# Minibinder variants against a cyanobacterial filamentous hemagglutinin

How does a small protein grip a row of β-strands rich in valine and threonine? Both side chains are short and branched, but threonine adds a hydroxyl that is costly to bury without a partner. This is the problem posed by a site on the filamentous hemagglutinin outer membrane protein from Cyanophyceae.

Target sequence: MKFSAPLALISITTLLPLLPSFTPSVKACTIVDATTQVAIHGSRTPAQQQNTVTTASDNNCFNNTAVGTTTQVGVSSGQVKQSNQASYYVGGGDLNNTGLTTPNVTVTPQTQVDIYSPAHDPEFLKDLRP

Starting minibinder, 75 residues: MSEEERALLEAVFEAARRTVEAAAESQGPPFDVSVTLEVEERDGETIGYKRMRFRPRDESLGLEPFEATNVFRIQ

Backbone model:
């Protein structure tokens, strides 16, 4: 007994609006540098605190990350001088084959804190205990 | 390191955390940022460990959470 039943191939083009809408996930190239410079000192001259961050990314970068953090803490009776220089380059990663523009995320905050501490000042301590 | 100096560093790192979140909002998509500080006294040295964790608030960007650790000597 032979069954020759072609299952009806129903072209269901009218069901396309019923598909769930998905927001495509875009994988960015990310650079994050977080620098913190802290001076706690007995010098009555302000600390010198310098931070320079240079960033670049490849035009075809996709889904790649460069992350760095720098912390400099100086505790001194004298003047504090803090200098930091960092360079970040992010490139390559998975290729974006859709032709869509990939967002680049670059965040390079700095925090610089300069604190005079009498506990580290020899002239203050000398006056406190003759 | 005195208890006062340690508390001061923790306050500075909390301010740094807020600065990173604010910078991300102005320069890119926002992150939830956490910072932890561990301090270890070892052989007359004070060693700090700063760990920063970043979680993108906008999951549609496809960014994974990430972290960075910095080890520094307090002198």
């Amino acid at each position: 007994m032979k069954f020759s039943a072609p299952l009806a191939l129903i072209s269901i083009t009218t069901l396309l609006p019923l598909l769930p809408s998905f927001t495509p996930s875009v994988k960015a190239c990310t650079i994050v540098d977080a620098t913190t410079q802290v001076a706690i000192h007995g010098s009555r001259t302000p600390a010198q605190q310098q931070n320079t961050v240079t960033t670049a990314s490849d035009n075809n970068c996709f889904n790649n990350t460069a992350v760095g953090t720098t912390t400099q803490v100086g505790v001194s009776s004298g003047q504090v001088k803090q200098s930091n220089q960092a360079s970040y380059y992010v490139g390559g990663g998975d290729l974006n084959n859709t032709g869509l523009t990939t967002p680049n995320v670059t965040v390079t905050p700095q925090t610089q804190v300069d604190i005079y501490s009498p506990a580290h000042d020899p002239e203050f301590l000398k006056d406190l205990r003759p | 390191m005195s208890e006062e100096e340690r508390a001061l560093l923790e306050a500075v790192f909390e301010a740094a955390r807020r600065t990173v979140e604010a910078a991300a909002e102005s320069q890119g998509p926002p992150f939830d940022v956490s910072v932890t500080l561990e301090v270890e006294e070892r052989d007359g040295e004070t060693i700090g460990y700063k760990r920063m964790r970043f979680r993108p608030r906008d999951e549609s960007l496809g960014l994974e959470p990430f972290e960075a650790t910095n080890v520094f000597r307090i002198q």

All structures and binding effects here are computed, and would need experiments to confirm them. Each variant is made from, and compared with, the working design, meaning the best one so far.

1. The edit p.Val12Tyr is expected to weaken binding greatly. Val12, on the binder's first helix, sits against target Val38 and Val113. The variant has no reliable bound model, but a phenol ring is plausibly too large for this spot. Valine stays.

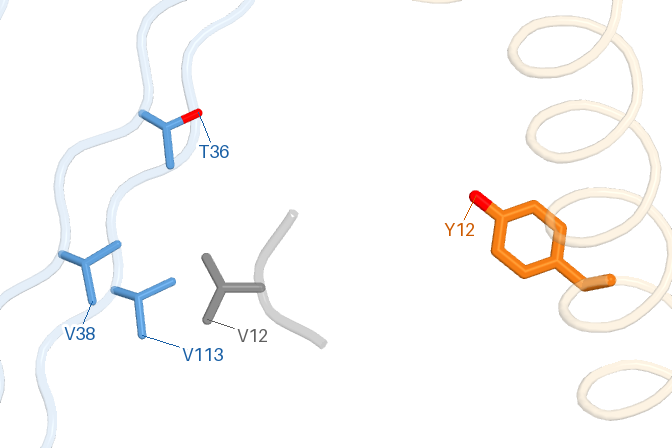
The p.Val12Tyr variant laid onto the earlier pose, with the old side chain gray, the new one orange, and target Thr36, Val38 and Val113 blue. In every panel, a dashed line is a polar contact in that particular model; the text follows the consensus of the predictions, so the two can differ.

2. As a variant of the working design, p.Ala16Leu is predicted to bind about equally well. Alanine, one helical turn further on, rests on target Thr111, whereas leucine only grazes that residue and target Ala34, Thr35 and Thr36. Elsewhere, binder Ala68 gains target Val67 while binder Leu9 loses target Val38. The extra bulk seems to buy nothing, and alanine is kept.

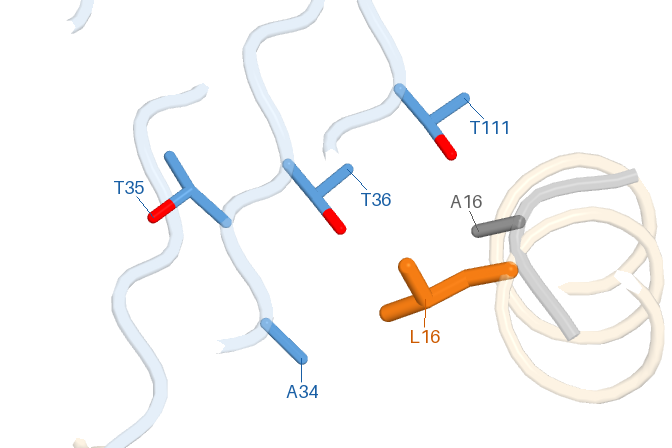
The p.Ala16Leu edit beside target Ala34, Thr35, Thr36 and Thr111.

3. The thing to know about p.Phe72Met is that it sharply weakens the predicted interaction. Phe72, on the binder's third strand, covers target Thr71 and Val73. The variant cannot be placed with confidence; perhaps a flexible chain is a poor substitute for a broad, rigid ring. The edit is dropped.

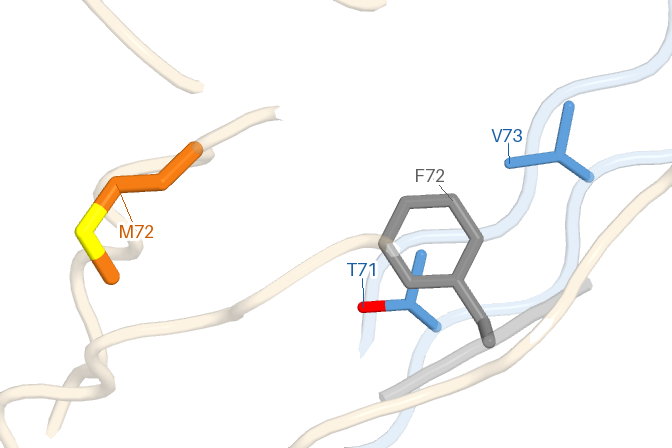
The p.Phe72Met variant laid onto the earlier pose, with target Thr71 and Val73.

4. For p.Lys50Ser/p.Gly62Trp, the model returns impaired binding. Lys50, on the binder's second strand, lies along target Thr69 and hydrogen-bonds to Thr69 and Thr71, while binder Gly62, in a loop, merely brushes target Lys27. Serine is probably too short for those bonds, but with paired edits and no dependable pose, the cause stays open. Neither is kept.

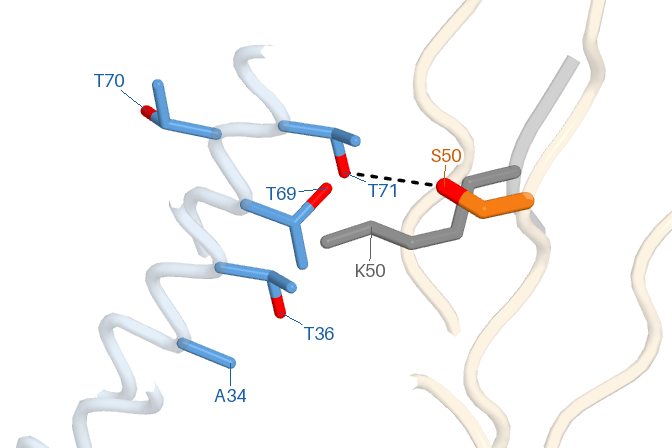
The p.Lys50Ser edit with target Thr36, Thr69 and Thr71.

5. With p.Leu8Gln/p.Ala23Trp present, the binder's hold is predicted to loosen greatly. Both positions are on the helix, where Leu8 meets target Ile115 and Ala23 meets target Pro109. The new binding mode is uncertain. A polar amide in a greasy contact could be responsible, as could an indole where a methyl fitted. Both edits are discarded.

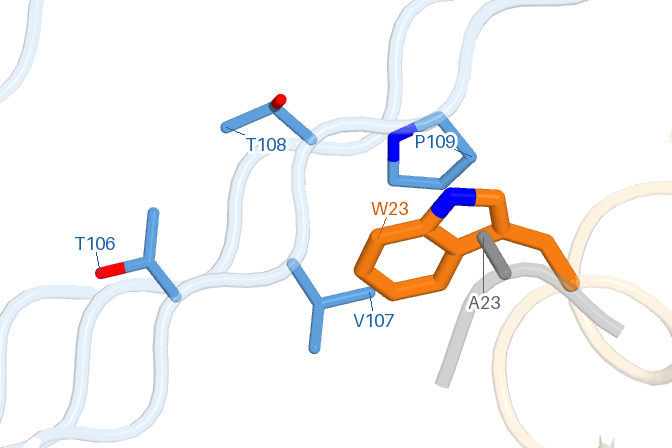
The p.Ala23Trp edit laid onto the earlier pose, near target Val107 and Pro109.

6. The pair p.Ser60Tyr/p.Asn70Tyr is expected to weaken binding. Binder Ser60, in a loop, hardly reaches the target. Asn70, on the third strand, lies across target Thr69 to Thr71, hydrogen-bonding to the backbone there and to the Thr71 side chain. Tyrosine probably cannot copy that compact arrangement, though no trustworthy pose or single edit confirms this. The working design stands.

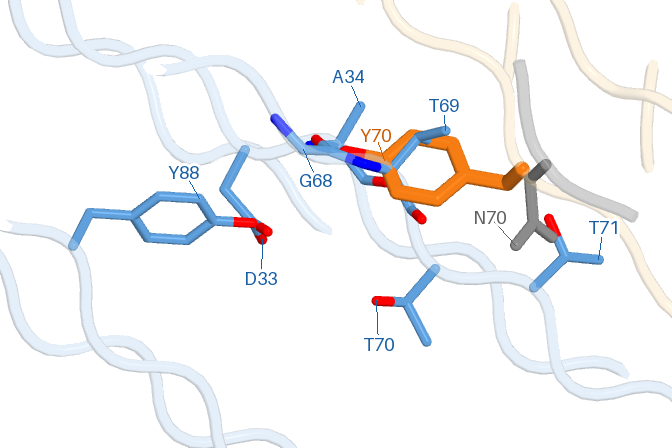
The p.Asn70Tyr edit laid onto the earlier pose, by target Thr69, Thr70 and Thr71.

7. Compared with the working design, p.Leu8Lys/p.Phe66Ile is a weaker binder in the model. It puts a charge on the helix opposite target Ile115 and removes the third-strand ring that covers target Val32 and Val67. Either could spoil a nonpolar contact, and the complex is too uncertain to say which. Neither is carried forward.

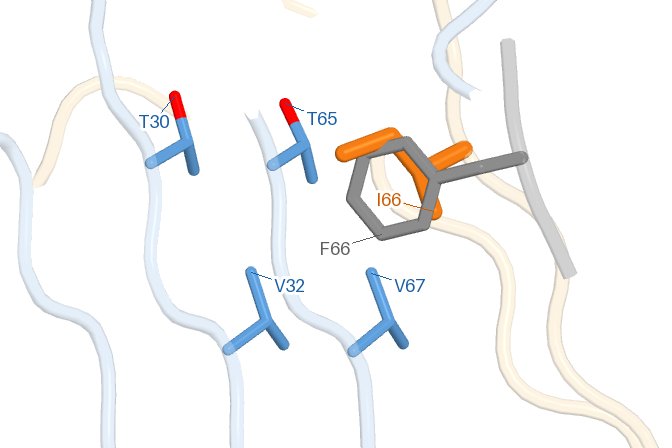
The p.Phe66Ile edit among target Thr30, Val32, Thr65 and Val67.

8. What matters about p.Phe72Leu is that it greatly weakens the computed interaction. Like methionine, leucine yields no credible pose and is rejected. Hydrophobicity alone therefore seems insufficient over target Thr71 and Val73, where the size or flatness of phenylalanine probably counts.

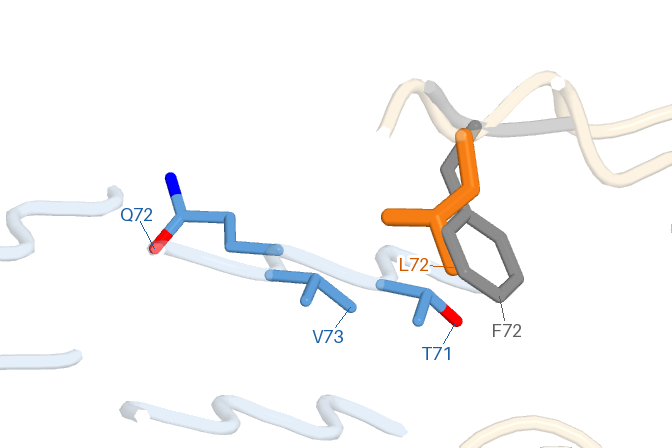
The p.Phe72Leu edit with target Thr71, Gln72 and Val73.

9. The model's output for p.Lys50Gln/p.Leu63Arg is impaired binding. Glutamine can donate hydrogen bonds, but lacks the charge and reach that lysine offers target Thr69 and Thr71. Binder Leu63, in a loop, only skims target Ala28 and Thr30. Suspicion falls on position 50, although the pose is unresolved and arginine may contribute. Both are dropped.

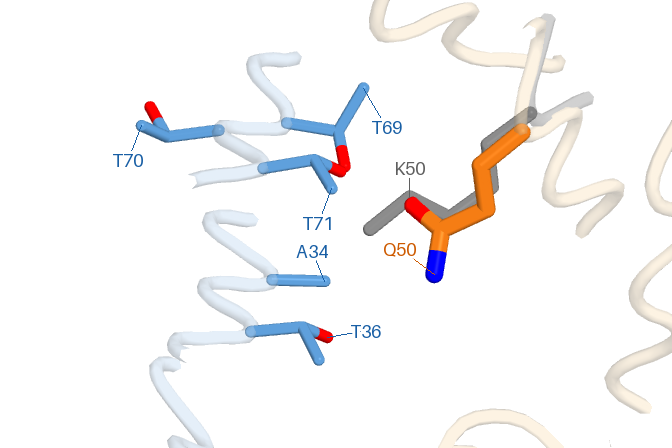
The p.Lys50Gln edit laid onto the earlier pose, facing target Thr36, Thr69 and Thr71.

10. With p.Lys50Val alone, the binder's hold is expected to loosen severely. No reliable complex emerges, but this time the loss belongs to position 50. Valine's side chain cannot hydrogen-bond to the target threonines, and all three replacements fit a need for a long chain tipped with a charged donor. Lysine remains.

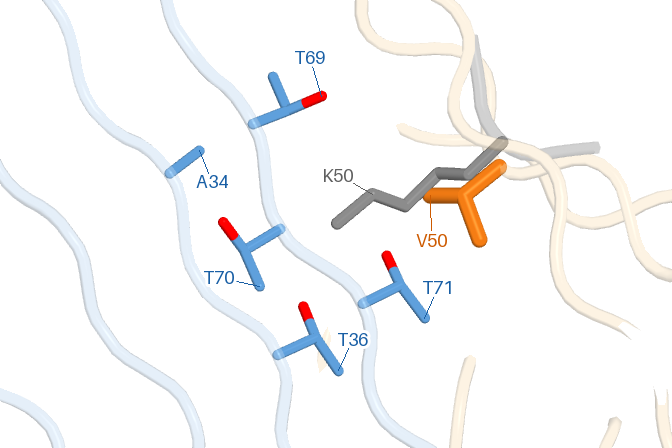
The p.Lys50Val edit near target Thr36, Thr69 and Thr71.

11. The pair p.Pro29Val/p.Leu61Tyr is expected to improve binding greatly. Both lie in binder loops. Where proline touched target Val105, valine engages target Thr30 and Val107, and tyrosine settles against target Lys27, which leucine only grazed. The helix adds contacts with target Ala34, Val73 and His120, while the third strand gives up some packing. Better seating of the loops may explain the gain, though the edits are not separated. This becomes the working design.

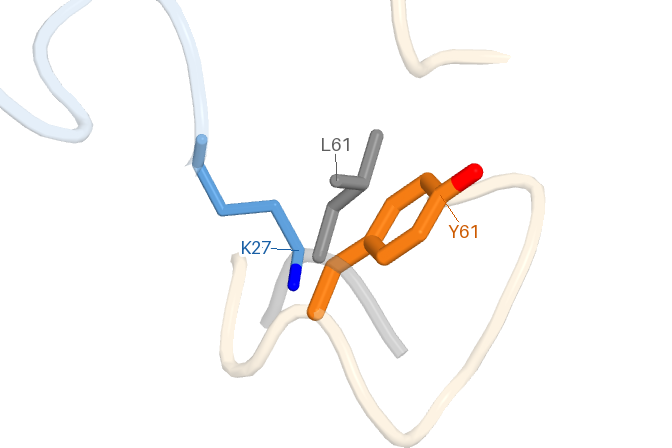
The p.Leu61Tyr edit beside target Lys27, with the old binder laid onto the new pose.

12. As a variant of that design, p.Met52Leu/p.Leu63Tyr is a stronger predicted binder. On the second strand, Leu52 keeps methionine's contact with target Thr69 but loses target Ala34. Binder Tyr63 leans on target Asn63 and hydrogen-bonds to its backbone, which a leucine side chain cannot do. Binder Lys50 also gains a bond to target Thr36. These polar contacts may underlie the improvement, and both edits go forward.

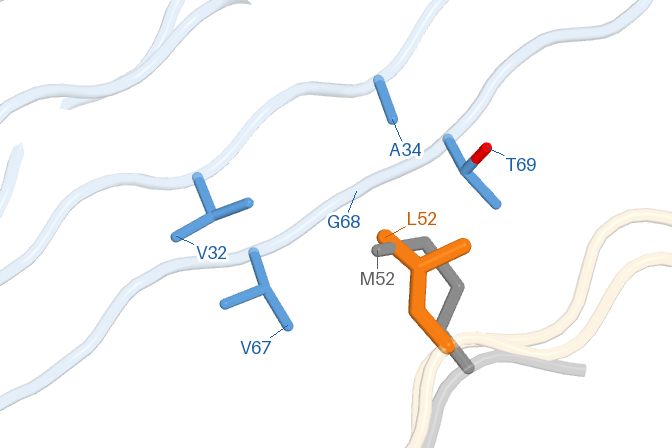
The p.Met52Leu edit with target Val32, Ala34, Val67 and Thr69.

13. The point about p.Tyr61Leu is that it strengthens the modelled interaction. In the working design, this loop tyrosine contacts target Val26 and Lys27 and bonds to the Val26 backbone. Leucine keeps Lys27 and bonds through its own backbone to target Asn63. The backbone of binder Ser60 now bonds to target Lys27, and binder Tyr63 shifts its packing to target Thr65. The reversion is kept. It hints that Val29 drove the earlier gain, although the surrounding loop has since changed.

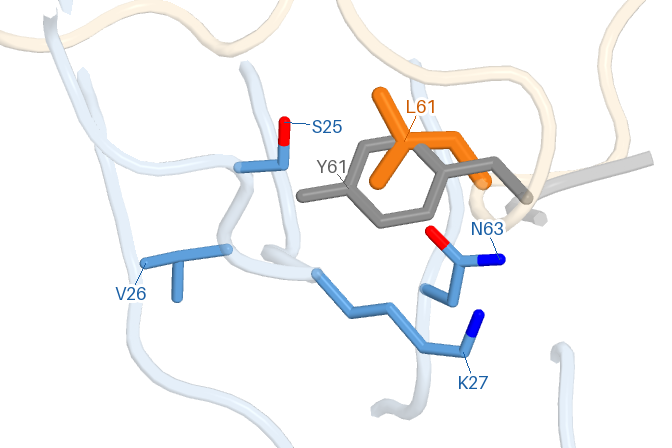
The p.Tyr61Leu edit among target Ser25, Val26, Lys27 and Asn63.

14. For p.Ala16Glu/p.Ala24Leu, the calculation gives impaired binding. On the helix, Glu16 trades target Thr111 for contact with Ala34 and a hydrogen bond to Thr36. Leu24 reaches target Val32 and Val107, where alanine scarcely made contact. However, binder Glu5 loses its bond and packing with target His120, and binder Leu9 loses target Val38. Those losses may outweigh the gains, and the pair is set aside.

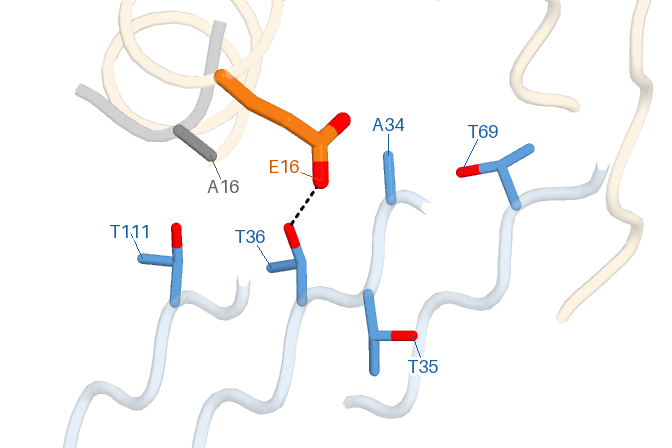
The p.Ala16Glu edit of this pair, with target Ala34, Thr36 and Thr111.

15. Once p.Ala16Gln/p.Lys50Val is present, the predicted hold loosens drastically. Binder Lys50 by now bonds to target Thr36, Thr69, Thr71 and the Thr70 backbone, none of which valine's side chain can do. Valine was already damaging alone, and without a convincing pose the effect of glutamine near target Thr111 cannot be read. Neither edit survives.

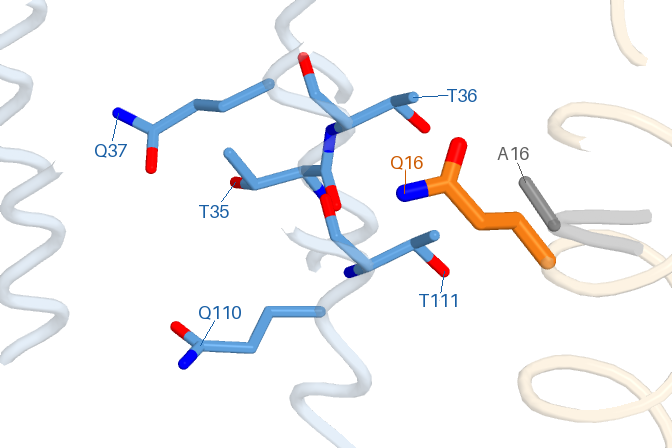
The p.Ala16Gln edit laid onto the earlier pose, near target Thr36 and Thr111.

16. By itself, p.Ala16Glu is expected to weaken binding greatly. Glutamate again swaps target Thr111 for Ala34 and Thr36, while binder Glu5, Val20 and Val29 lose packing against target His120, Ala34 and Thr30, respectively. Other contacts form, but partly burying a carboxylate plausibly costs more than they repay. The milder loss in variant 14 suggests that Leu24 compensated there, though it is never tested alone. Alanine stays.

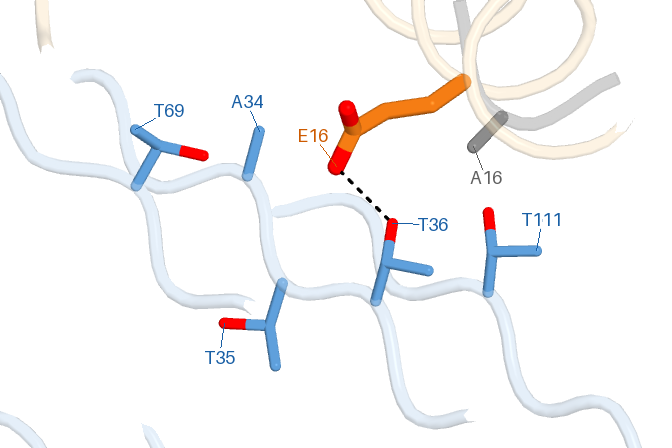
The single p.Ala16Glu edit, with target Ala34, Thr36, Thr69 and Thr111.

The best design overall is variant 13, carrying p.Pro29Val/p.Met52Leu/p.Leu63Tyr. It is predicted to bind far better than the start, with a confidently modelled interface.

Final sequence: MSEEERALLEAVFEAARRTVEAAAESQGVPFDVSVTLEVEERDGETIGYKRLRFRPRDESLGYEPFEATNVFRIQ

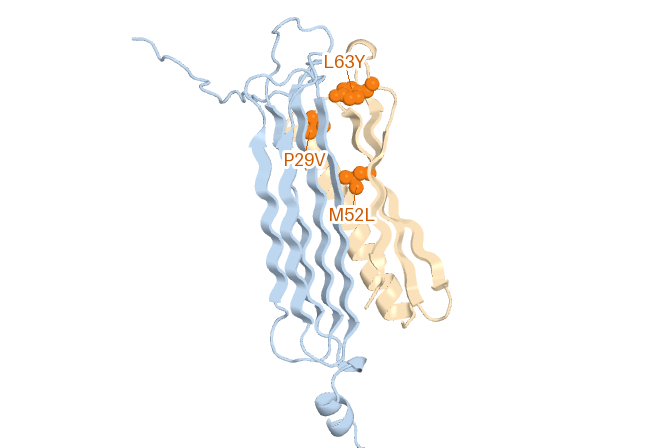
The whole final complex, with the target pale blue, the binder pale orange and the side chains that differ from the start as orange spheres.

The predictions favor a binder that answers threonine with hydrogen bonds and valine with well-fitted hydrocarbon. On the binder's strands, that means a long, charged Lys50 among the target threonines and an aromatic Phe72 over target Thr71 and Val73. Compact, polar Asn70 and nonpolar Phe66 also seem worth keeping, on evidence from paired edits only.

Along the helix, they favor modest nonpolar side chains at positions 8, 12, 16 and 23, with leucine tolerated at 16. The predicted gains come mostly with changes in the loops: Val29 against target Thr30, Val32 and Val107, Leu61 against target Lys27, and Tyr63, introduced together with strand residue Leu52, bonding to target Asn63 and Thr65. The clearest things to avoid are tyrosine at binder position 12, glutamate at 16, a shorter neutral residue at 50 and loss of the ring at 72.